# Substitutions in a nanobody designed against an archaeal Trm112p-like protein

The target is a Trm112p-like protein from Archaea.

Target sequence: MNKKMMNILACPIDKHFPLEIFESKMKDDVVVEGALYCTDCSRFYPIIEEIPIMLPDELRDKKQDIDFLNNNQEKLPEKIIKQASPWHL

Starting nanobody, numbered sequentially along the chain: QVQLVESGGGSVQAGGSLRLSCAASGYTSSTLLYGWFRQAPGKEREGVAALDVFRGSTYYADSVKGRFTVSLDNAKNTVYLQMNSLKPEDTALYYCAAARYALVNELPPEGYLYWGQGTQVTVSA

Predicted starting complex, target first:
């Protein structure tokens, strides 16, 4: 994900802006893996293979999201890993 | 991963109506925003209408408010642009676009990932 996208992205649930971004893996200036976070609803949105996955809860894949959190628990903040919506570790 | 194909363009006299269709195929379940854009000769591409699939909100450029309506048929994965009271200045190549994100502003083209090839609309005086 190009970080300039943070200037145009809003929370899909409540349209909150700006979102917070947390990087797990970078390639040059591109976020390869990481998370977006909405401070209003406390939802996280994974960034996987440079793509932010910003879906409403009913379209999320819980197994995929839990696997993501497990794989990133050492690099992402506790408010995402242990406390975020729609689910956490 | 999403393919978009526009249809319904053509020639019409001023005051007439046209309905554009945009058939979406491929992996459409992650699409959150559909937009209609247009580009007239010698002008930049501009946003005309947009529809937020999840929230159900619609957005229109000031120049088309009250005349154009965007809608979605989920069963057909088809987005429509109903254009009424057409004017010569509506003459343009019309594009359908899709985004997998909620955007701060829905009418600018930045943030839209998937684009159709366009359908021509010509409005004669």
């Amino acid at each position: 994900m190009n970080k300039k996208m943070m200037n145009i992205l809003a929370c899909p649930i409540d349209k909150h802006f700006p979102l917070e971004i947390f990087e797990s893996k970078m390639k040059d200036d591109v976020v390869v893996e990481g998370a977006l976070y909405c401070t209003d609803c406390s939802r996280f949105y994974p960034i996987i293979e440079e793509i932010p996955i910003m879906l409403p809860d009913e379209l999320r894949d819980k197994k995929q999201d839990i696997d993501f959190l497990n794989n990133n628990q050492e690099k992402l903040p506790e408010k995402i890993i242990k406390q975020a919506s729609p689910w956490h570790l | 991963q999403v393919q978009l194909v526009e249809s319904g363009g053509g020639s019409v006299q001023a005051g007439g109506s046209l309905r554009l269709s945009c058939a979406a195929s491929g992996y459409t379940s992650s699409t959150l925003l559909y937009g209609w854009f247009r580009q007239a000769p010698g002008k930049e591409r501009e946003g005309v209408a947009a529809l937020d699939v999840f929230r159900g909100s619609t957005y229109y450029a000031d120049s088309v408010k009250g005349r154009f309506t965007v809608s979605l048929d989920n069963a057909k994965n088809t987005v429509y642009l109903q254009m009424n009271s057409l004017k010569p200045e509506d003459t343009a190549l019309y594009y359908c676009a899709a985004a997998r994100y909620a955007l701060v502003n829905e009418l600018p083209p930045e943030g839209y990932l998937y684009w159709g090839q366009g359908t021509q609309v010509t409005v004669s005086a």

All structures and effects reported here are computational predictions, not measurements.

## Trial 1: S30G/F54Y

Under S30G/F54Y, interaction with the target is predicted to be favoured over that of the starting design. In CDR2, Tyr54 rests against target Ile13 and Pro56 as the phenylalanine does, preserving an aromatic ring on this nonpolar patch. Position 30 in CDR1 only grazes target Leu55 with either residue, while binder Ala102 gains contact with target Ala10. Neither substitution can be credited alone, and both enter the parent sequence, the best design so far.

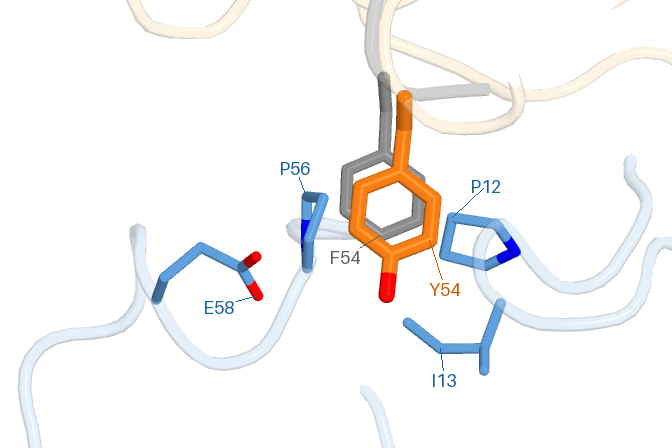
F54Y with target Pro12, Ile13, Pro56 and Glu58, showing the old side chain in gray, the new one in orange and target residues in blue. Each close-up shows one of several predicted models, with close polar atoms joined by dashes; the text goes by what most predictions agree on, which may be fewer bonds.

## Trial 2: L32F/Y101M

L32F/Y101M greatly hurts predicted binding. In the parent sequence, Leu32 lies against target Pro56, and Tyr101 in CDR3 occupies a hydrophobic patch that includes target Met5, Leu9 and Met54. The variant cannot be placed reliably on the target, so the damage cannot be traced to either site. Neither substitution is kept.

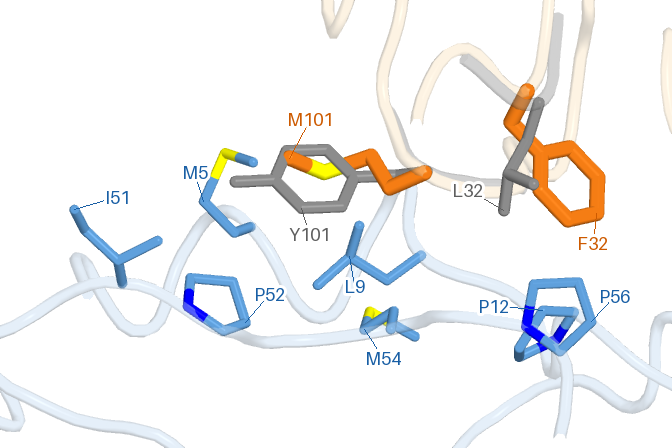
L32F/Y101M with target residues including Met5, Leu9, Met54 and Pro56.

## Trial 3: T31I

T31I strengthens the modelled interaction. Neither threonine nor isoleucine at this CDR1 position makes a persistent contact with the target, so the contacts do not explain the gain. Ile31 joins the parent sequence.

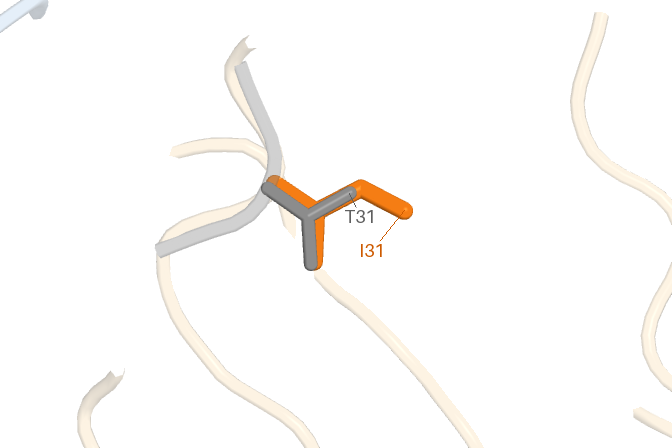
T31I, with no target residue near enough to be drawn.

## Trial 4: G30I/Y101M

Predicted binding after G30I/Y101M is far worse than that of the parent sequence. Met101 still meets target Met5 and Leu9 but lacks the tyrosine's contact with target Met54, and binder Ala102 no longer packs against target Ala10. Ile30 brushes target Leu55, whereas the glycine also brushes Leu59. A flexible methionine may cover the hydrophobic patch less well than a broad ring, although Ile30 could share responsibility. The pair is discarded.

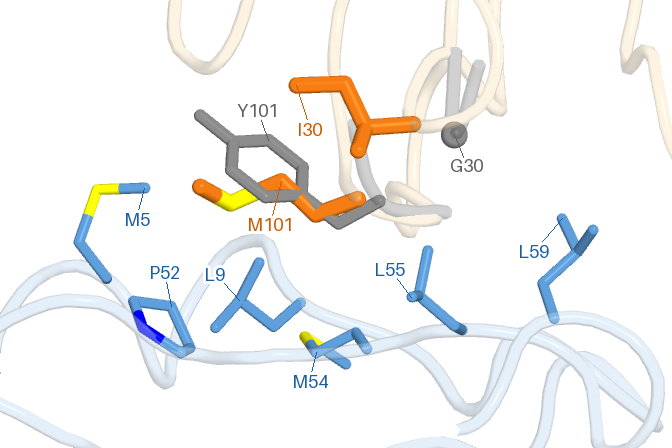
G30I/Y101M with target residues including Met5, Leu9, Met54, Leu55 and Leu59.

## Trial 5: L32R

Relative to the parent sequence, computed affinity decreases following L32R. Arg32 exchanges the leucine's nonpolar contact with target Pro56 for a hydrogen bond to the backbone of target Pro12. Binder Tyr54 gains a hydrogen bond to target Glu58 but leaves Ile13, and binder Ala102 loses target Pro12. The new polar bonds probably do not repay the cost of bringing a charge onto a largely nonpolar surface. Leu32 stays.

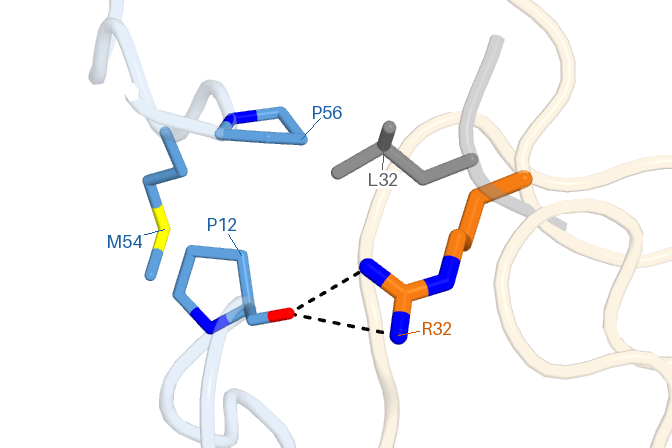
L32R with target Pro12, Met54 and Pro56.

## Trial 6: Y54R

The Y54R variant is expected to bind the target less well. Tyr54 in the parent sequence contacts target Ile13, Pro56 and Glu58. Arg54 keeps Pro56 and forms a salt bridge with Glu58, but gives up Ile13, and binder Leu103 loses its contact with target Ile8. A ring appears to suit this site better than a complementary charge, and Tyr54 is retained.

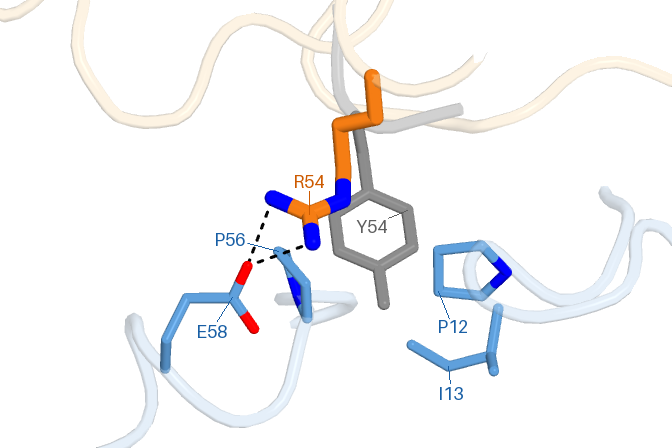
Y54R with target Pro12, Ile13, Pro56 and Glu58.

## Trial 7: L32Y/V104P

Under L32Y/V104P, the interaction is predicted to be strongly disfavoured. No dependable bound arrangement emerges. Val104 in the parent sequence forms a main-chain hydrogen bond with target Ile8 and nestles against Ile8 and Phe17. Proline lacks an amide hydrogen and constrains the backbone, so it could disrupt this pairing. Tyr32 may also be too bulky for the leucine's place beside target Pro56. Both substitutions are dropped.

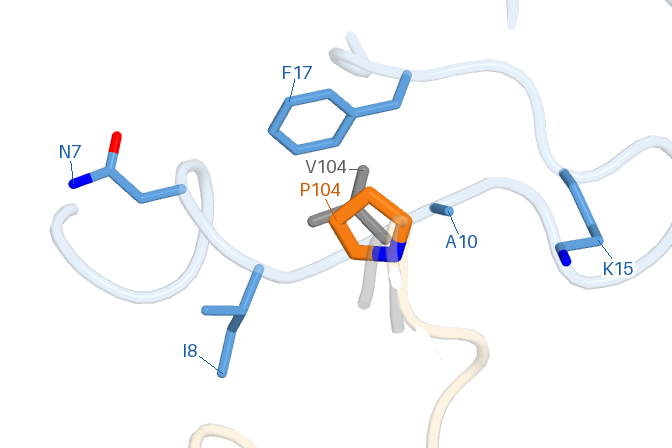
V104P with target residues including Ile8, Ala10 and Phe17.

## Trial 8: Y54W/A102F

Y54W/A102F severely impairs modelled binding. Both side chains grow, and the binder's position on the target becomes uncertain. Ala102 in the parent sequence hydrogen-bonds backbone to backbone with target Ala10 and sits against Ala10 and Pro12, which plausibly leaves no room for a phenyl ring. A poor fit of Trp54 near target Ile13 and Pro56 is also possible. The parent sequence is unchanged.

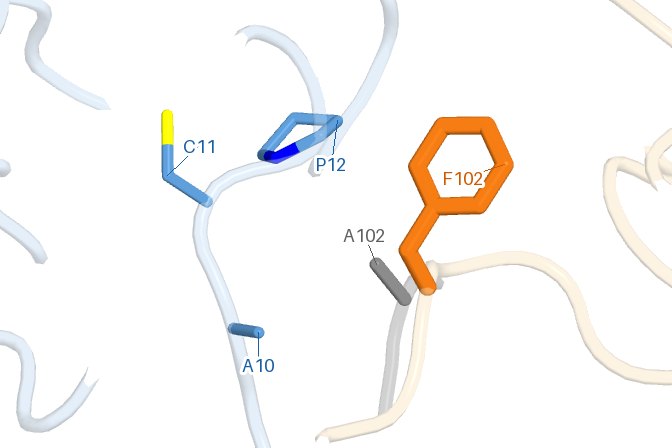
A102F with target Ala10, Cys11 and Pro12.

## Trial 9: Y54S/R55K

Y54S/R55K greatly weakens the predicted interaction. Ser54 sustains none of the tyrosine's contacts with target Ile13, Pro56 and Glu58. Lys55 hydrogen-bonds to the backbone of target Ile13, whereas Arg55 lies against target Lys15, and binder Leu103 loses target Ile8. Removal of the ring is a likely cause, though the trial does not isolate it. Neither substitution is carried forward.

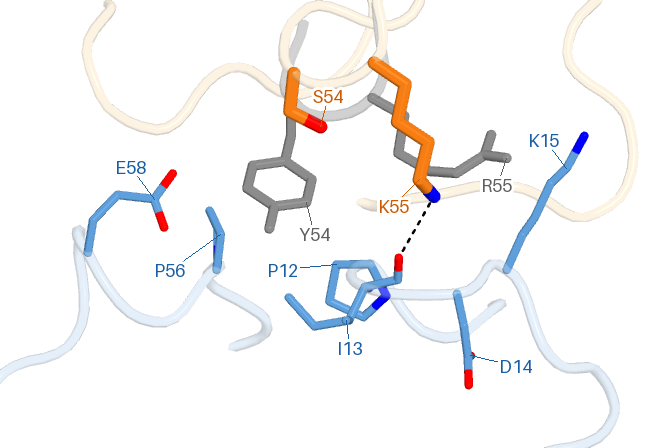
Y54S/R55K with target residues including Ile13, Lys15, Pro56 and Glu58.

## Trial 10: E106L

Computed binding after E106L is much poorer than that of the parent sequence. Glu106 in CDR3 forms a salt bridge with target Lys15, which the uncharged leucine only skims. Because this is the sole substitution, the result points to the charge pair as an important part of the interface. Glu106 stays.

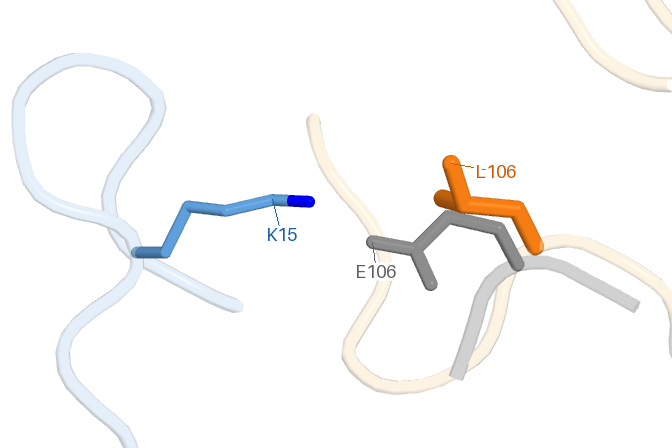
E106L with target Lys15.

## Trial 11: Y101F/L103M

Predicted affinity falls below that of the parent sequence following Y101F/L103M. Phe101 preserves the contacts with target Met5, Leu9 and Met54. Met103 replaces the leucine's packing against target Ile8 with glancing contacts to Ile8, Ala10 and Lys15. The looser fit at position 103 may account for the decline, but a role for the tyrosine hydroxyl cannot be excluded. The pair is not kept.

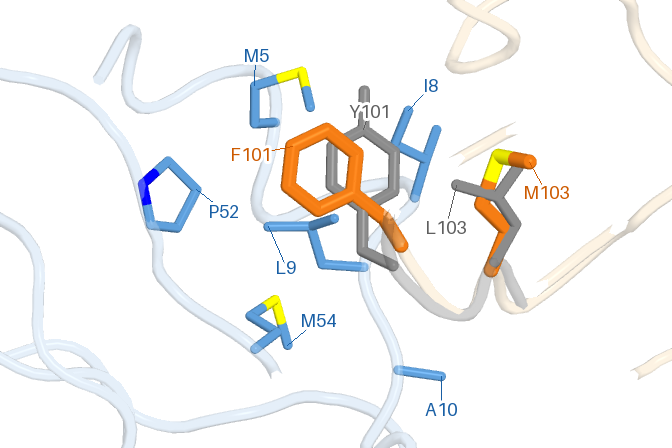
Y101F/L103M with target residues including Met5, Ile8, Leu9 and Met54.

## Trial 12: R55Y/E106I

The R55Y/E106I variant is expected to bind far less well. Tyr55 touches target Lys15 as the arginine does, and adds both packing against target Ile13 and a hydrogen bond to its backbone. Ile106 makes no lasting contact, and target Lys15 pairs with binder Asp52 instead of Glu106. Taken with E106L, this suggests that the added contacts cannot replace the original salt bridge. Both substitutions are discarded.

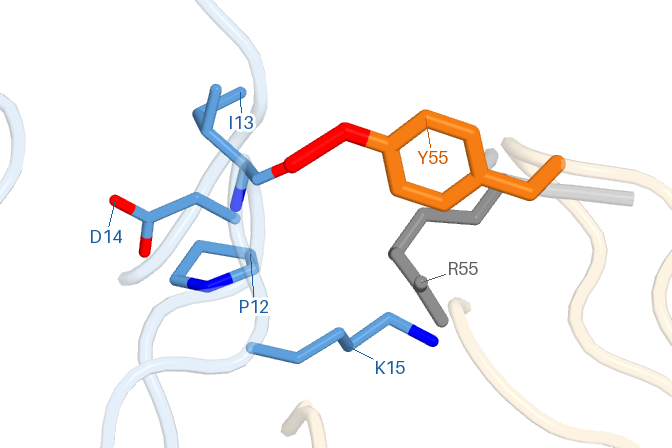
R55Y with target Pro12, Ile13, Asp14 and Lys15.

## Trial 13: L32F/V104L

Under L32F/V104L, the modelled interaction is heavily disfavoured. The variant yields no trustworthy complex from which to read contacts. Both substitutions preserve hydrophobicity but add bulk, at position 32 beside target Pro56 and at position 104 beside target Ile8 and Phe17, so crowding at either site is plausible. Leu32 and Val104 remain.

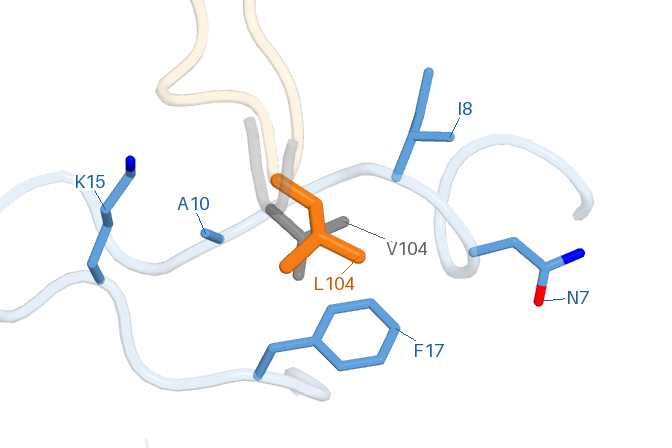
V104L with target residues including Ile8, Lys15 and Phe17.

## Trial 14: S29R/L103R

S29R/L103R substantially hurts predicted binding. Arg29 makes fuller contact with target Leu59 than the serine does. Arg103, however, loses the leucine's close fit to target Ile8 and only grazes Ile8, Ala10 and Lys15, while binder Ala102 loses its packing against target Ala10. As with Met103, looser contact with Ile8 may contribute, here perhaps compounded by a positive charge near target Lys15. The parent sequence stands.

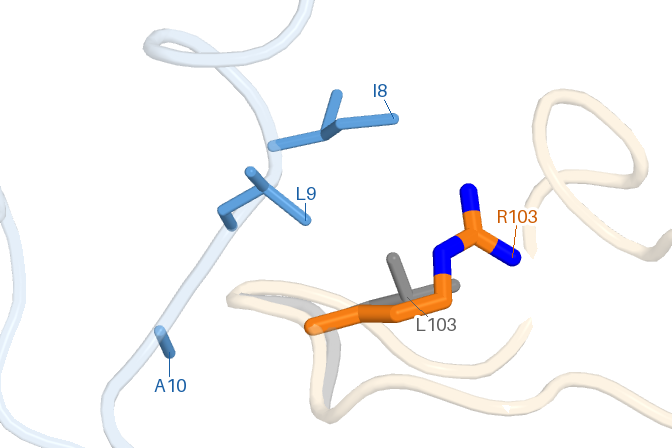
L103R with target Ile8, Leu9 and Ala10.

## Trial 15: S57T/A102G

S57T/A102G strengthens the computed interaction. Gly102 keeps the main-chain hydrogen bond to target Ala10 but gives up the alanine's packing against Ala10 and Pro12. Binder Leu32 now reaches target Met54, and binder Tyr54 gains target Leu59 while losing Ile13. Position 57 in CDR2 has no stable target contact before or after.

Removing the methyl group may let the loops settle differently, although an indirect effect of Thr57 is possible. The lost contacts appear dispensable, so their loss alone is unlikely to explain earlier declines. Both substitutions enter the parent sequence.

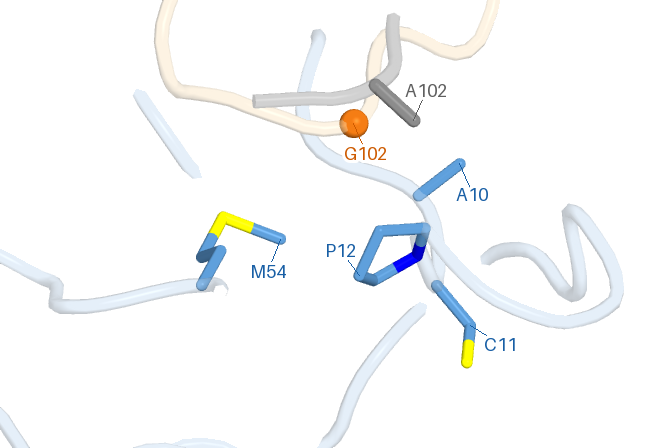
A102G with target Ala10, Cys11, Pro12 and Met54.

## Trial 16: S29T/L103P

Predicted binding after S29T/L103P is far worse than that of the updated parent sequence. No reliable binding mode is found. Ser29 is only marginally in contact with target Leu59, whereas Leu103 rests on target Ile8 and lies between the binder residues that pair with the target backbone. Proline could distort that stretch of CDR3, making it the likelier, though unproven, cause. Neither substitution is kept.

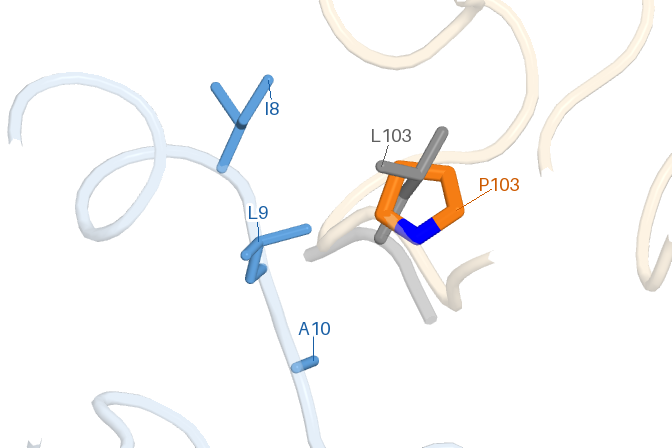
L103P with target Ile8, Leu9 and Ala10.

## Trial 17: G111R

Relative to the parent sequence, expected affinity drops sharply following G111R. Gly111 in CDR3 only brushes target Ile8, and the variant has no well-defined placement, so the contacts offer little explanation. The loop may need glycine's small size or backbone freedom here. Gly111 is retained.

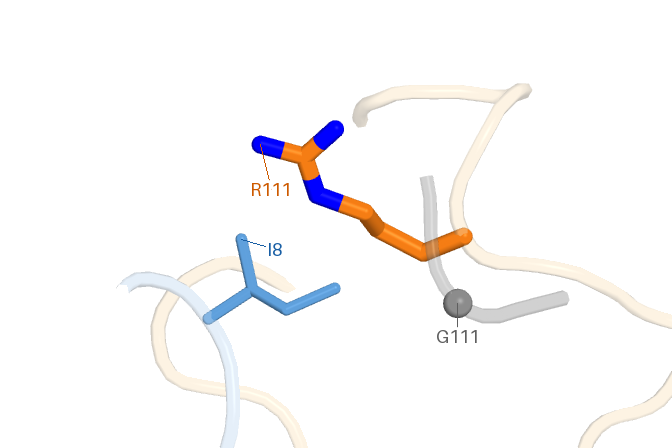
G111R with target Ile8.

## S30G/T31I/F54Y/S57T/A102G

The best design overall combines the substitutions of trials 1, 3 and 15. It is predicted to bind far better than the starting nanobody, and its interface is modelled with confidence.

Final sequence: QVQLVESGGGSVQAGGSLRLSCAASGYTSGILLYGWFRQAPGKEREGVAALDVYRGTTYYADSVKGRFTVSLDNAKNTVYLQMNSLKPEDTALYYCAAARYGLVNELPPEGYLYWGQGTQVTVSA

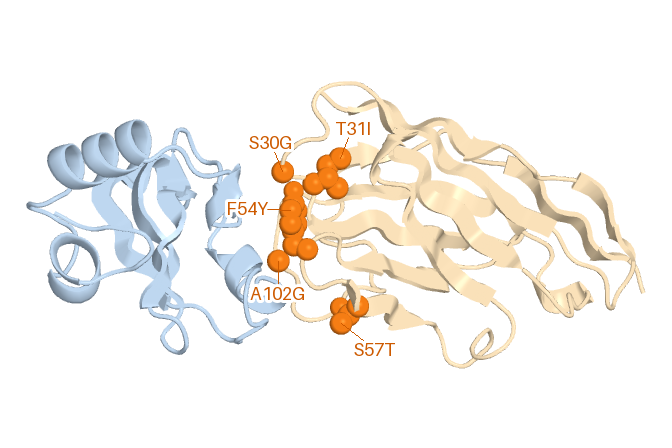
The whole final complex, with the target in pale blue, the binder in pale orange and the side chains that differ from the start as orange spheres.

The predictions favour a binder whose CDR3 pairs with the target backbone, through Gly102 to target Ala10 and Val104 to target Ile8. Around this pairing they favour a very small residue at 102, aliphatic Leu103 and Val104 against target Ile8 (the valine also meeting Phe17), and an aromatic Tyr101 over target Met5, Leu9, Pro52 and Met54. These preferences are inferred from paired substitutions.

Single substitutions give firmer support to an acidic Glu106 opposite target Lys15, and to Leu32 and Tyr54 over arginine. In the final model, Leu32 meets target Met54, and Tyr54 meets target Pro56 and Leu59. Binder Ile31 is also favoured despite having no steady contact.

The predictions argue against removing the charge at binder position 106, placing proline at 103 or 104, adding bulk at 32, 102, 104 or 111, and removing the rings at 54 or 101. In these trials, a new hydrogen bond or salt bridge gained at the expense of nonpolar packing does not improve predicted binding.